Researcher: The target is a leucine-rich repeat domain-containing protein from Treponema phagedenis.

Target sequence: MDKIRMRTNAGSIKLRVTTKDGSPCEVWNDGKKIAELQSNNWENIAVQNDAEEIIIKGYDIQELGCSNNQLTALNASGCTRLQVLYCSRNKLTTLNVNGCTSLQGLYCEHNQLTALNASGLTSLKELYCSNNQLTTLNASGCTSLQELYCNNNKLSAEVFKKIFEDLPERKWNYGIKREQP

Starting minibinder: MTPEEREIQRQIEALLEIIGATHGIGDSIVSENPDSEDIQDAFQSLVEQMHRVKMVIFGMPPAGGEVERRVREAAAAVEELIRSLEAIIEMAQ

The predicted pose of the binder on its target:
């Protein structure tokens, strides 16, 4: 069973979760099931207790859309089937995707992240982390990476140079955007 | 690489450039309209559609009869992205 944990300051959240076999997911808050999500369906969920985590429970979760939800923390660690994570335009200070070994697309731009660890995500093809406060970005072992947008952060020129030197040879040509002055 | 493969490569690169430009324009519009849930929702849908198109492109074999059909499907999907961006531009006016 996969578990994705999140925190929000909002009174409601809008989510879409996709599972491999189309099975529904459960949404839990404060030890109570507060919703059931049909696979691949956008649903608005009232948050019963914003002092407690929201937990999404499901089997073989492949996609999560949770952008625009005022999320402050998101932990998808151990979701080995997760292929795509859309968590842009939140207030994330923490994002954990450790062990998401099937992850192909991570879209986390417009948050408040100071560090992002994508190390060992060997399936990752797209990483959009622009418009954060990143001083560190670990993309080591992202051997499938083809697009990286990391502009509008606090990455030093030395960090940019290392990231570019570590990028794999790409099959298709893409822009990799630096932080602009 | 054969001449046919080079032409397919150019078409794919052009599609990816259009996708990137579409994302950039939409991102700017959303940033300038932070209180519009309609614009935010439309852009989120556009981003998800962009990702699906790119995953199709990234999964194409280098050659074969299906490549031409998949490129045509990707081009049609990019046209849908452009129309979605145009709708976002109209929402912001």
């Amino acid at each position: 069973m996969d578990k994705i944990r999140m925190r929000t300051n909002a009174g409601s959240i809008k989510l879409r979760v996709t599972t491999k076999d189309g099975s529904p997911c459960e949404v839990w808050n404060d030890g109570k099931k507060i919703a059931e999500l049909q696979s691949n369906n956008w649903e608005n969920i009232a948050v019963q207790n914003d002092a407690e985590e929201i937990i999404i429970k499901g089997y073989d979760i492949q996609e999560l859309g949770c952008s625009n939800n005022q999320l402050t923390a998101l932990n998808a660690s151990g979701c080995t089937r997760l292929q795509v994570l859309y968590c842009s335009r939140n207030k994330l200070t923490t994002l954990n995707v450790n062990g998401c070994t099937s992850l192909q697309g991570l879209y986390c731009e417009h948050n408040q992240l100071t560090a992002l660890n994508a190390s060992g995500l060997t399936s990752l093809k797209e990483l959009y982390c622009s418009n954060n406060q990143l001083t560190t970005l670990n993309a080591s072992g992202c051997t499938s990476l083809q697009e990286l947008y990391c502009n509008n952060n606090k990455l030093s020129a030395e960090v940019f140079k290392k990231i570019f030197e570590d990028l794999p040879e790409r099959k298709w040509n893409y822009g990799i955007k630096r932080e602009q002055p | 690489m054969t001449p046919e493969e080079r032409e397919i490569q150019r078409q794919i690169e052009a599609l990816l450039e259009i996708i990137g430009a579409t994302h950039g324009i939409g991102d700017s519009i959303v940033s300038e309209n932070p209180d519009s849930e309609d614009i935010q929702d439309a852009f989120q849908s556009l981003v998800e559609q962009m990702h699906r198109v790119k995953m199709v492109i990234f999964g194409m074999p280098p050659a074969g009869g299906e490549v031409e059909r998949r490129v045509r499907e990707a081009a049609a999907a990019v046209e849908e992205l452009i129309r979605s961006l145009e709708a976002i531009i109209e929402m912001a006016q």

Modeller: All structures and binding changes here come from computational prediction, with nothing measured in the lab.

Researcher: The first step mutates the binder with D27L and D41E. What happens?

Modeller: The pair is predicted to diminish binding sharply. Binder D27, in helix 1, forms a salt bridge with target R89 and a hydrogen bond with target H110, which a leucine side chain cannot do. Binder D41, in helix 2, pairs with target K14, and glutamate keeps that charge on a longer arm. The variant cannot be placed reliably, so losing the charge at 27 is only a suspected cause.

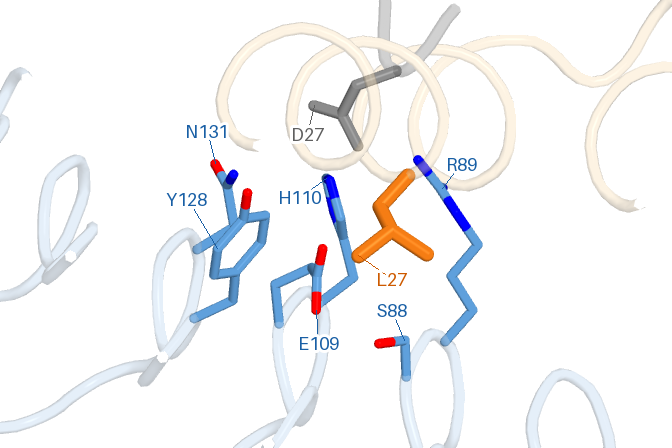
D27L overlaid on the earlier pose near target R89 and H110, with the old side chain gray, the new one orange and target residues blue. In every panel, a dashed line is a polar contact in that particular model; the text follows the consensus of the predictions, so the two can differ.

Researcher: What about I12F with D27V, again from the starting design?

Modeller: The predicted effect is negative. Binder I12, in helix 1, rests against target W172, where phenylalanine may be too bulky. Valine at 27 again removes the partner for target R89. With the pose uncertain, either could be responsible.

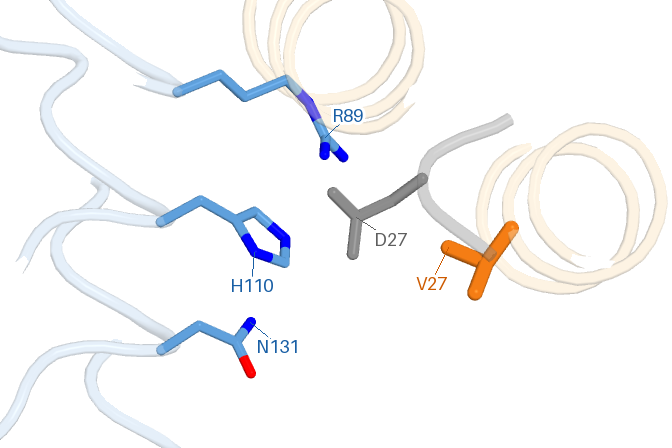
D27V overlaid on the earlier pose, with target R89, H110 and N131.

Researcher: And M50R with V78A?

Modeller: The modelled interaction gets weaker. Binder M50, in helix 2, only grazes target Y128, and V78, in helix 3, has no lasting target contact. Alanine might loosen the binder's own packing, but there is no dependable pose, and the contacts don't explain the loss.

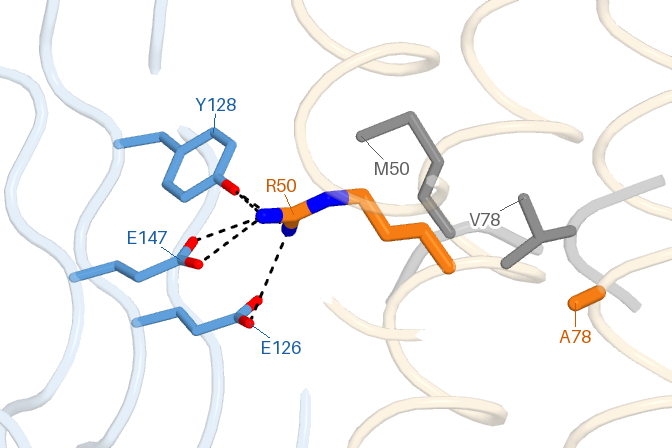
M50R and V78A, with target E126, Y128 and E147.

Researcher: How do G20R and S31D fare?

Modeller: They are predicted to boost binding greatly. Both lie in helix 1. Binder G20 has no steady contact, whereas arginine reaches target E147 for a salt bridge and lies against target Y149, hydrogen-bonding to it. Binder S31 only brushes target R89 and H110, while aspartate forms a salt bridge with R89. Each supplies a complementary charge, so both may contribute. This becomes the best design so far.

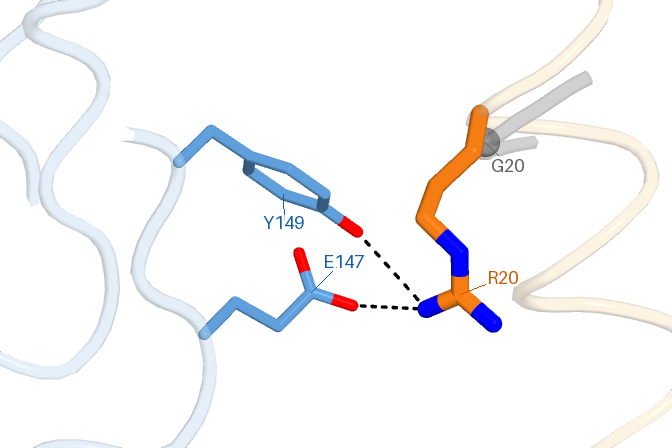
G20R with target E147 and Y149.

Researcher: On that design, what do I8S and E13P do?

Modeller: They are predicted to be very harmful. Neither binder residue has a persistent target contact in this design, and the variant's placement is unreliable. Proline inside helix 1 removes a backbone hydrogen bond, so a distorted helix is a plausible cause.

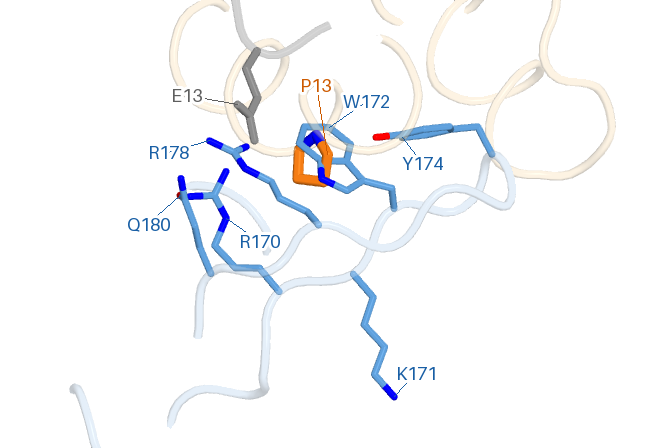
E13P overlaid on the earlier pose, near target K171, W172 and Y174.

Researcher: Suppose M50R returns, this time with R72E.

Modeller: The modelled interaction gets stronger, and both mutations are carried forward. Binder R50 settles against target Y128, where methionine had no steady contact. Position 72, in helix 3, stays off the interface. Elsewhere, binder E13 and M60 gain hydrogen bonds to target N173 and K171, while binder R20 loses its salt bridge and hydrogen bond. Since M50R also appears in a step with a negative prediction, its effect may depend on the surrounding sequence, or the companion mutations may decide the result.

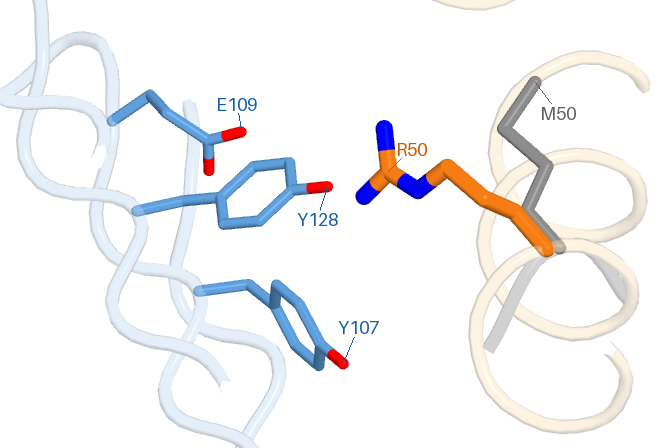
M50R with target Y107, E109 and Y128.

Researcher: What comes of L16N and E48T?

Modeller: The predicted effect is strongly negative. Binder L16, in helix 1, nestles against target W172 and Y174, aromatic surfaces that probably suit leucine better than polar asparagine. Binder E48, in helix 2, pairs with target R16 and touches target Y86, and threonine lacks its charge and reach. The new contacts can't be established.

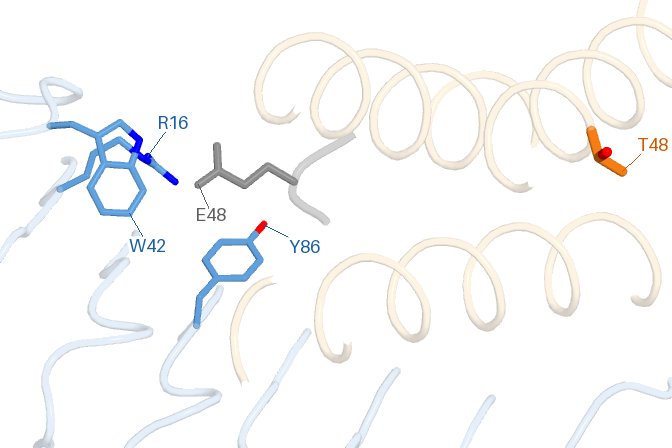
E48T overlaid on the earlier pose, with target R16, W42 and Y86.

Researcher: And E37M with I57V, both in helix 2?

Modeller: Predicted binding drops steeply. Binder E37 only skims target K14, though methionine would remove any attraction between their charges. Binder I57 leans on target W172, and valine is a carbon smaller. These modest contacts don't readily explain so large a loss, and the variant has no trustworthy pose.

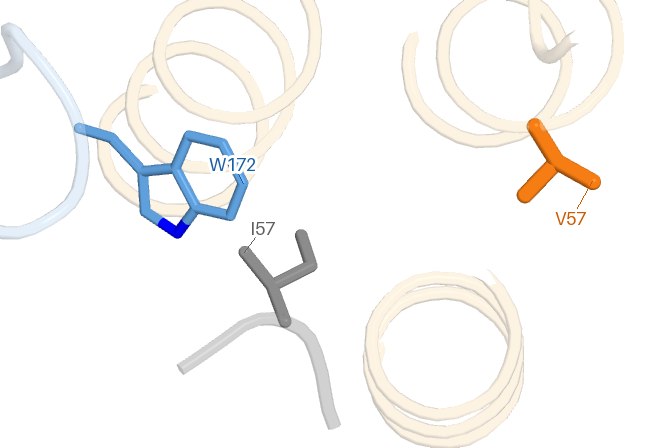
I57V overlaid on the earlier pose beside target W172.

Researcher: What if we make H23Y and R50A?

Modeller: The modelled interaction gets much weaker. Binder H23, in helix 1, is only lightly in touch with target E109 here, and tyrosine needs more room. Alanine at 50 is probably too short to keep arginine's contact with target Y128. Both explanations are tentative because the binder's position is unresolved.

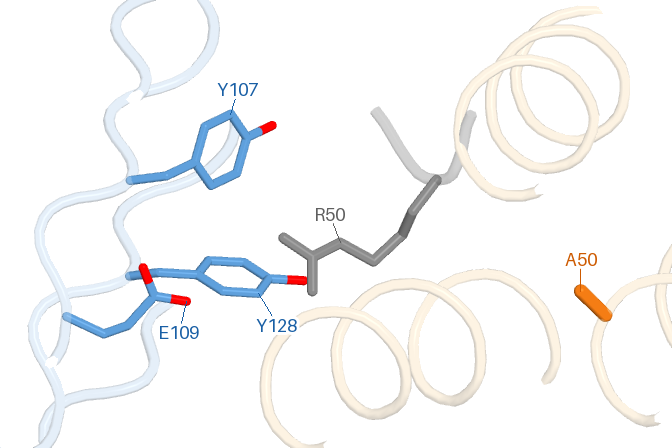
R50A overlaid on the earlier pose, with target Y107, E109 and Y128.

Researcher: How about D27E and H51F?

Modeller: Together they are predicted to diminish binding severely. Binder E27 keeps the bonds to target R89 and H110, except the backbone hydrogen bond to R89, but comes close to negatively charged target E109. In helix 2, binder F51 retains histidine's contacts with target V84, Y86 and Y107 and adds Q104, yet cannot hydrogen-bond to Y107. Binder Q9, I12 and E13 also lose their contacts with target W172 and N173. Even similar side chains seem able to upset the fit.

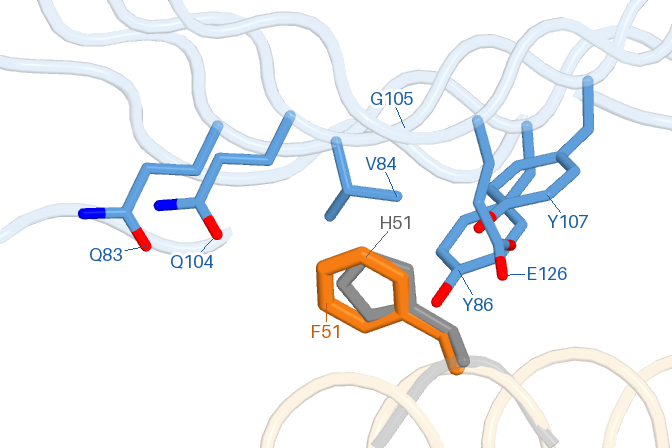
H51F among target V84, Y86, Q104 and Y107.

Researcher: What do V47A and E48K do?

Modeller: They are predicted to be highly harmful. Both binder residues lie against target Y86. Alanine offers it less surface, and lysine would replace the salt bridge to target R16 with repulsion. No reliable pose confirms this, but it fits the step containing E48T, which also removes that negative charge.

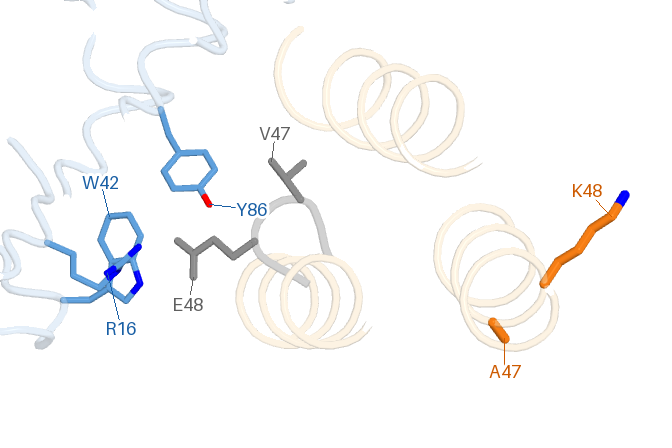
E48K and V47A overlaid on the earlier pose, with target R16, W42 and Y86.

Researcher: And D31N with F58S?

Modeller: The predicted effect is negative, and large. Asparagine removes the charge that binder D31 offers target R89. Binder F58, late in helix 2, spreads its ring across target K125, E126, Q146, E147 and W172, a patch serine could hardly cover. Either loss could matter, and the variant's own contacts are uncertain.

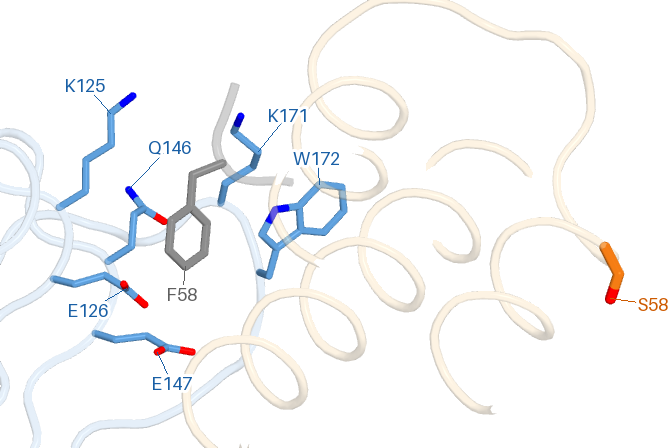
F58S overlaid on the earlier pose, near target K125, E126, Q146 and W172.

Researcher: What happens with L16M and Q40H?

Modeller: The modelled interaction weakens considerably. Methionine stays hydrophobic but is shaped differently from the leucine against target W172 and Y174. Histidine puts a rigid ring where binder Q40, in helix 2, meets target N68. Shape may matter at either site, but without a credible pose the contacts leave the loss unexplained.

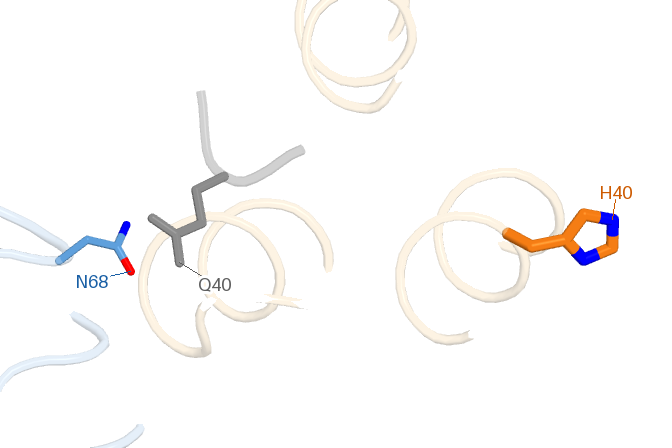
Q40H overlaid on the earlier pose beside target N68.

Researcher: What about K54A and P61D?

Modeller: They are predicted to be helpful, giving a new best design so far. Binder K54, in helix 2, forms salt bridges with target E126 and E147 and a hydrogen bond with target Y128, while alanine just grazes E126. However, binder R20 regains E147, R50 now bonds with E126 and Y128, and H23 engages target E109 and Y128. Removing lysine may free its partners for the arginines. Binder D61, in the loop after helix 2, makes faint contact with target K171 where proline had no steady contact, and may also contribute.

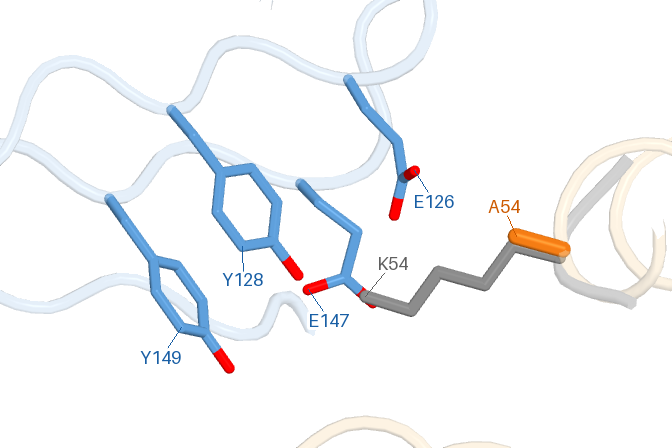
K54A with target E126, Y128, E147 and Y149.

Researcher: From there, how do I12L and R50F fare?

Modeller: Binding is predicted to fall substantially. Phenylalanine can make neither binder R50's salt bridge to target E126 nor its hydrogen bond to target Y128, and with K54 gone, that acidic patch may depend more on arginine. Leucine at 12 could also alter the fit against target W172. The pose is too uncertain to tell.

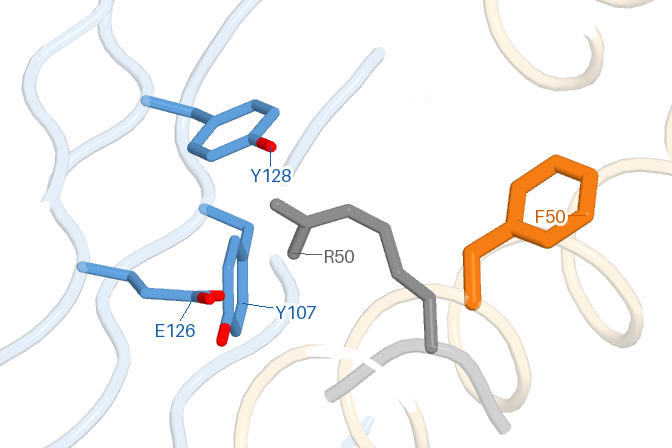
R50F with target Y107, E126 and Y128.

Researcher: And G24D with A54K?

Modeller: The pair is predicted to be harmless but no help, so it isn't kept. Binder D24, in helix 1, has no steady contact, just like the glycine. Binder K54 recovers its bonds to target E126, E147 and Y128, while binder R20 and R50 lose their salt bridges to E147 and E126. This suggests that the positive side chains compete for the same partners.

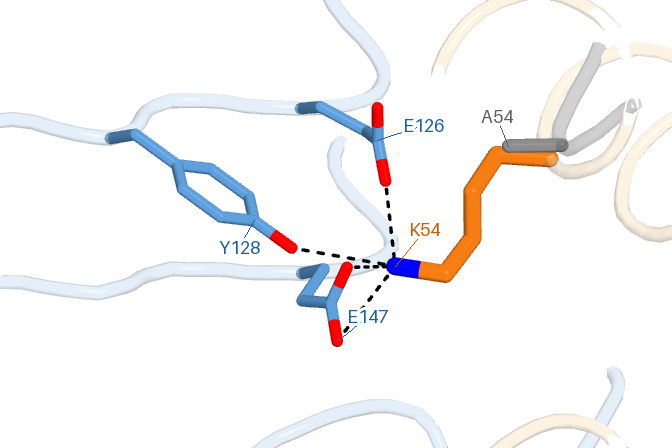
A54K with target E126, Y128 and E147.

Researcher: What if G24D comes with I57L instead?

Modeller: That is predicted to boost binding, and both are kept. Binder D24 now hydrogen-bonds to target Y149 and forms a salt bridge with target K177. Leucine at 57 only brushes target W172, as isoleucine does in the preceding design. Binder H23 also gains contact with target Y149, and R50 a salt bridge with target E147. The aspartate's bonds are a plausible source of the gain, but they are absent in the variant with K54 and I57, so they seem to depend on context.

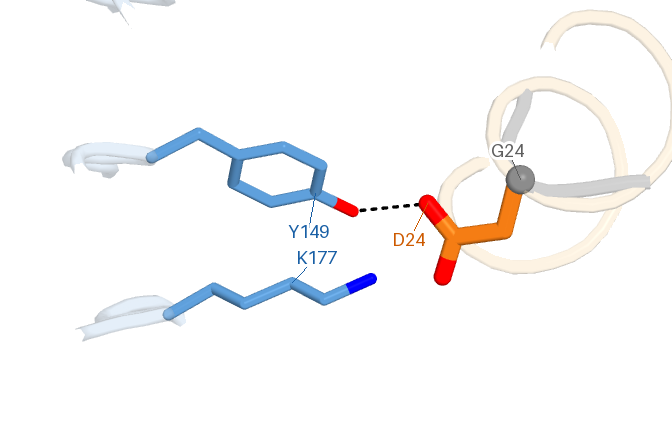
G24D with target Y149 and K177.

Researcher: What do L16S and H23W do?

Modeller: The predicted effect is negative. Binder S16 finds a hydrogen bond to target N173 but gives up leucine's contacts with target W172 and Y174. Binder W23 still touches target E109, Y128 and Y149, without histidine's hydrogen bond to E109. Binder Q40, H51 and M60 also lose contacts with target N68, Y86 and K171, respectively, suggesting that the disturbance spreads.

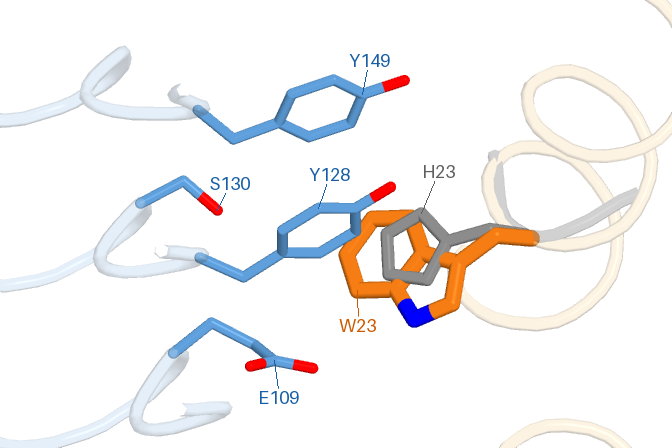
H23W with target E109, Y128, S130 and Y149.

Researcher: Which design comes out best overall?

Modeller: The one carrying G20R, G24D, S31D, M50R, K54A, I57L, P61D and R72E. It is predicted to bind far more strongly than the start, and its interface is modelled with confidence.

Final sequence: MTPEEREIQRQIEALLEIIRATHDIGDSIVDENPDSEDIQDAFQSLVEQRHRVAMVLFGMDPAGGEVERRVEEAAAAVEELIRSLEAIIEMAQ

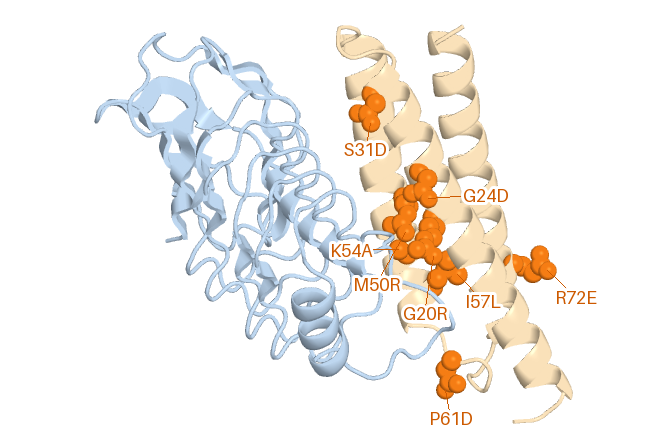
The final complex, with the target pale blue, the binder pale orange and side chains that differ from the start as orange spheres.

Researcher: So what does this target want from a binder?

Modeller: The predictions favor matched charges along helices 1 and 2, though paired mutations make each position's role an inference. Binder D27 and D31 face target R89, while binder D24, D41 and E48 pair with target K177, K14 and R16, respectively. Binder R50 serves target E126, E147 and Y128, and with it present, a small residue at 54 appears sufficient.

The target's aromatic residues favor closely fitting partners: binder I12, L16 and F58 around target W172, binder R20 against target Y149 and Y174, and binder V47 against target Y86. Histidines at binder 23 and 51 combine ring contacts with hydrogen bonds to target E109 and Y107.

The predictions argue against removing or reversing the paired charges, enlarging those histidines, putting small polar residues at 16 or 58, or placing proline inside helix 1. Even conservative swaps at 12, 16 and 27 appear only in variants predicted to bind more weakly.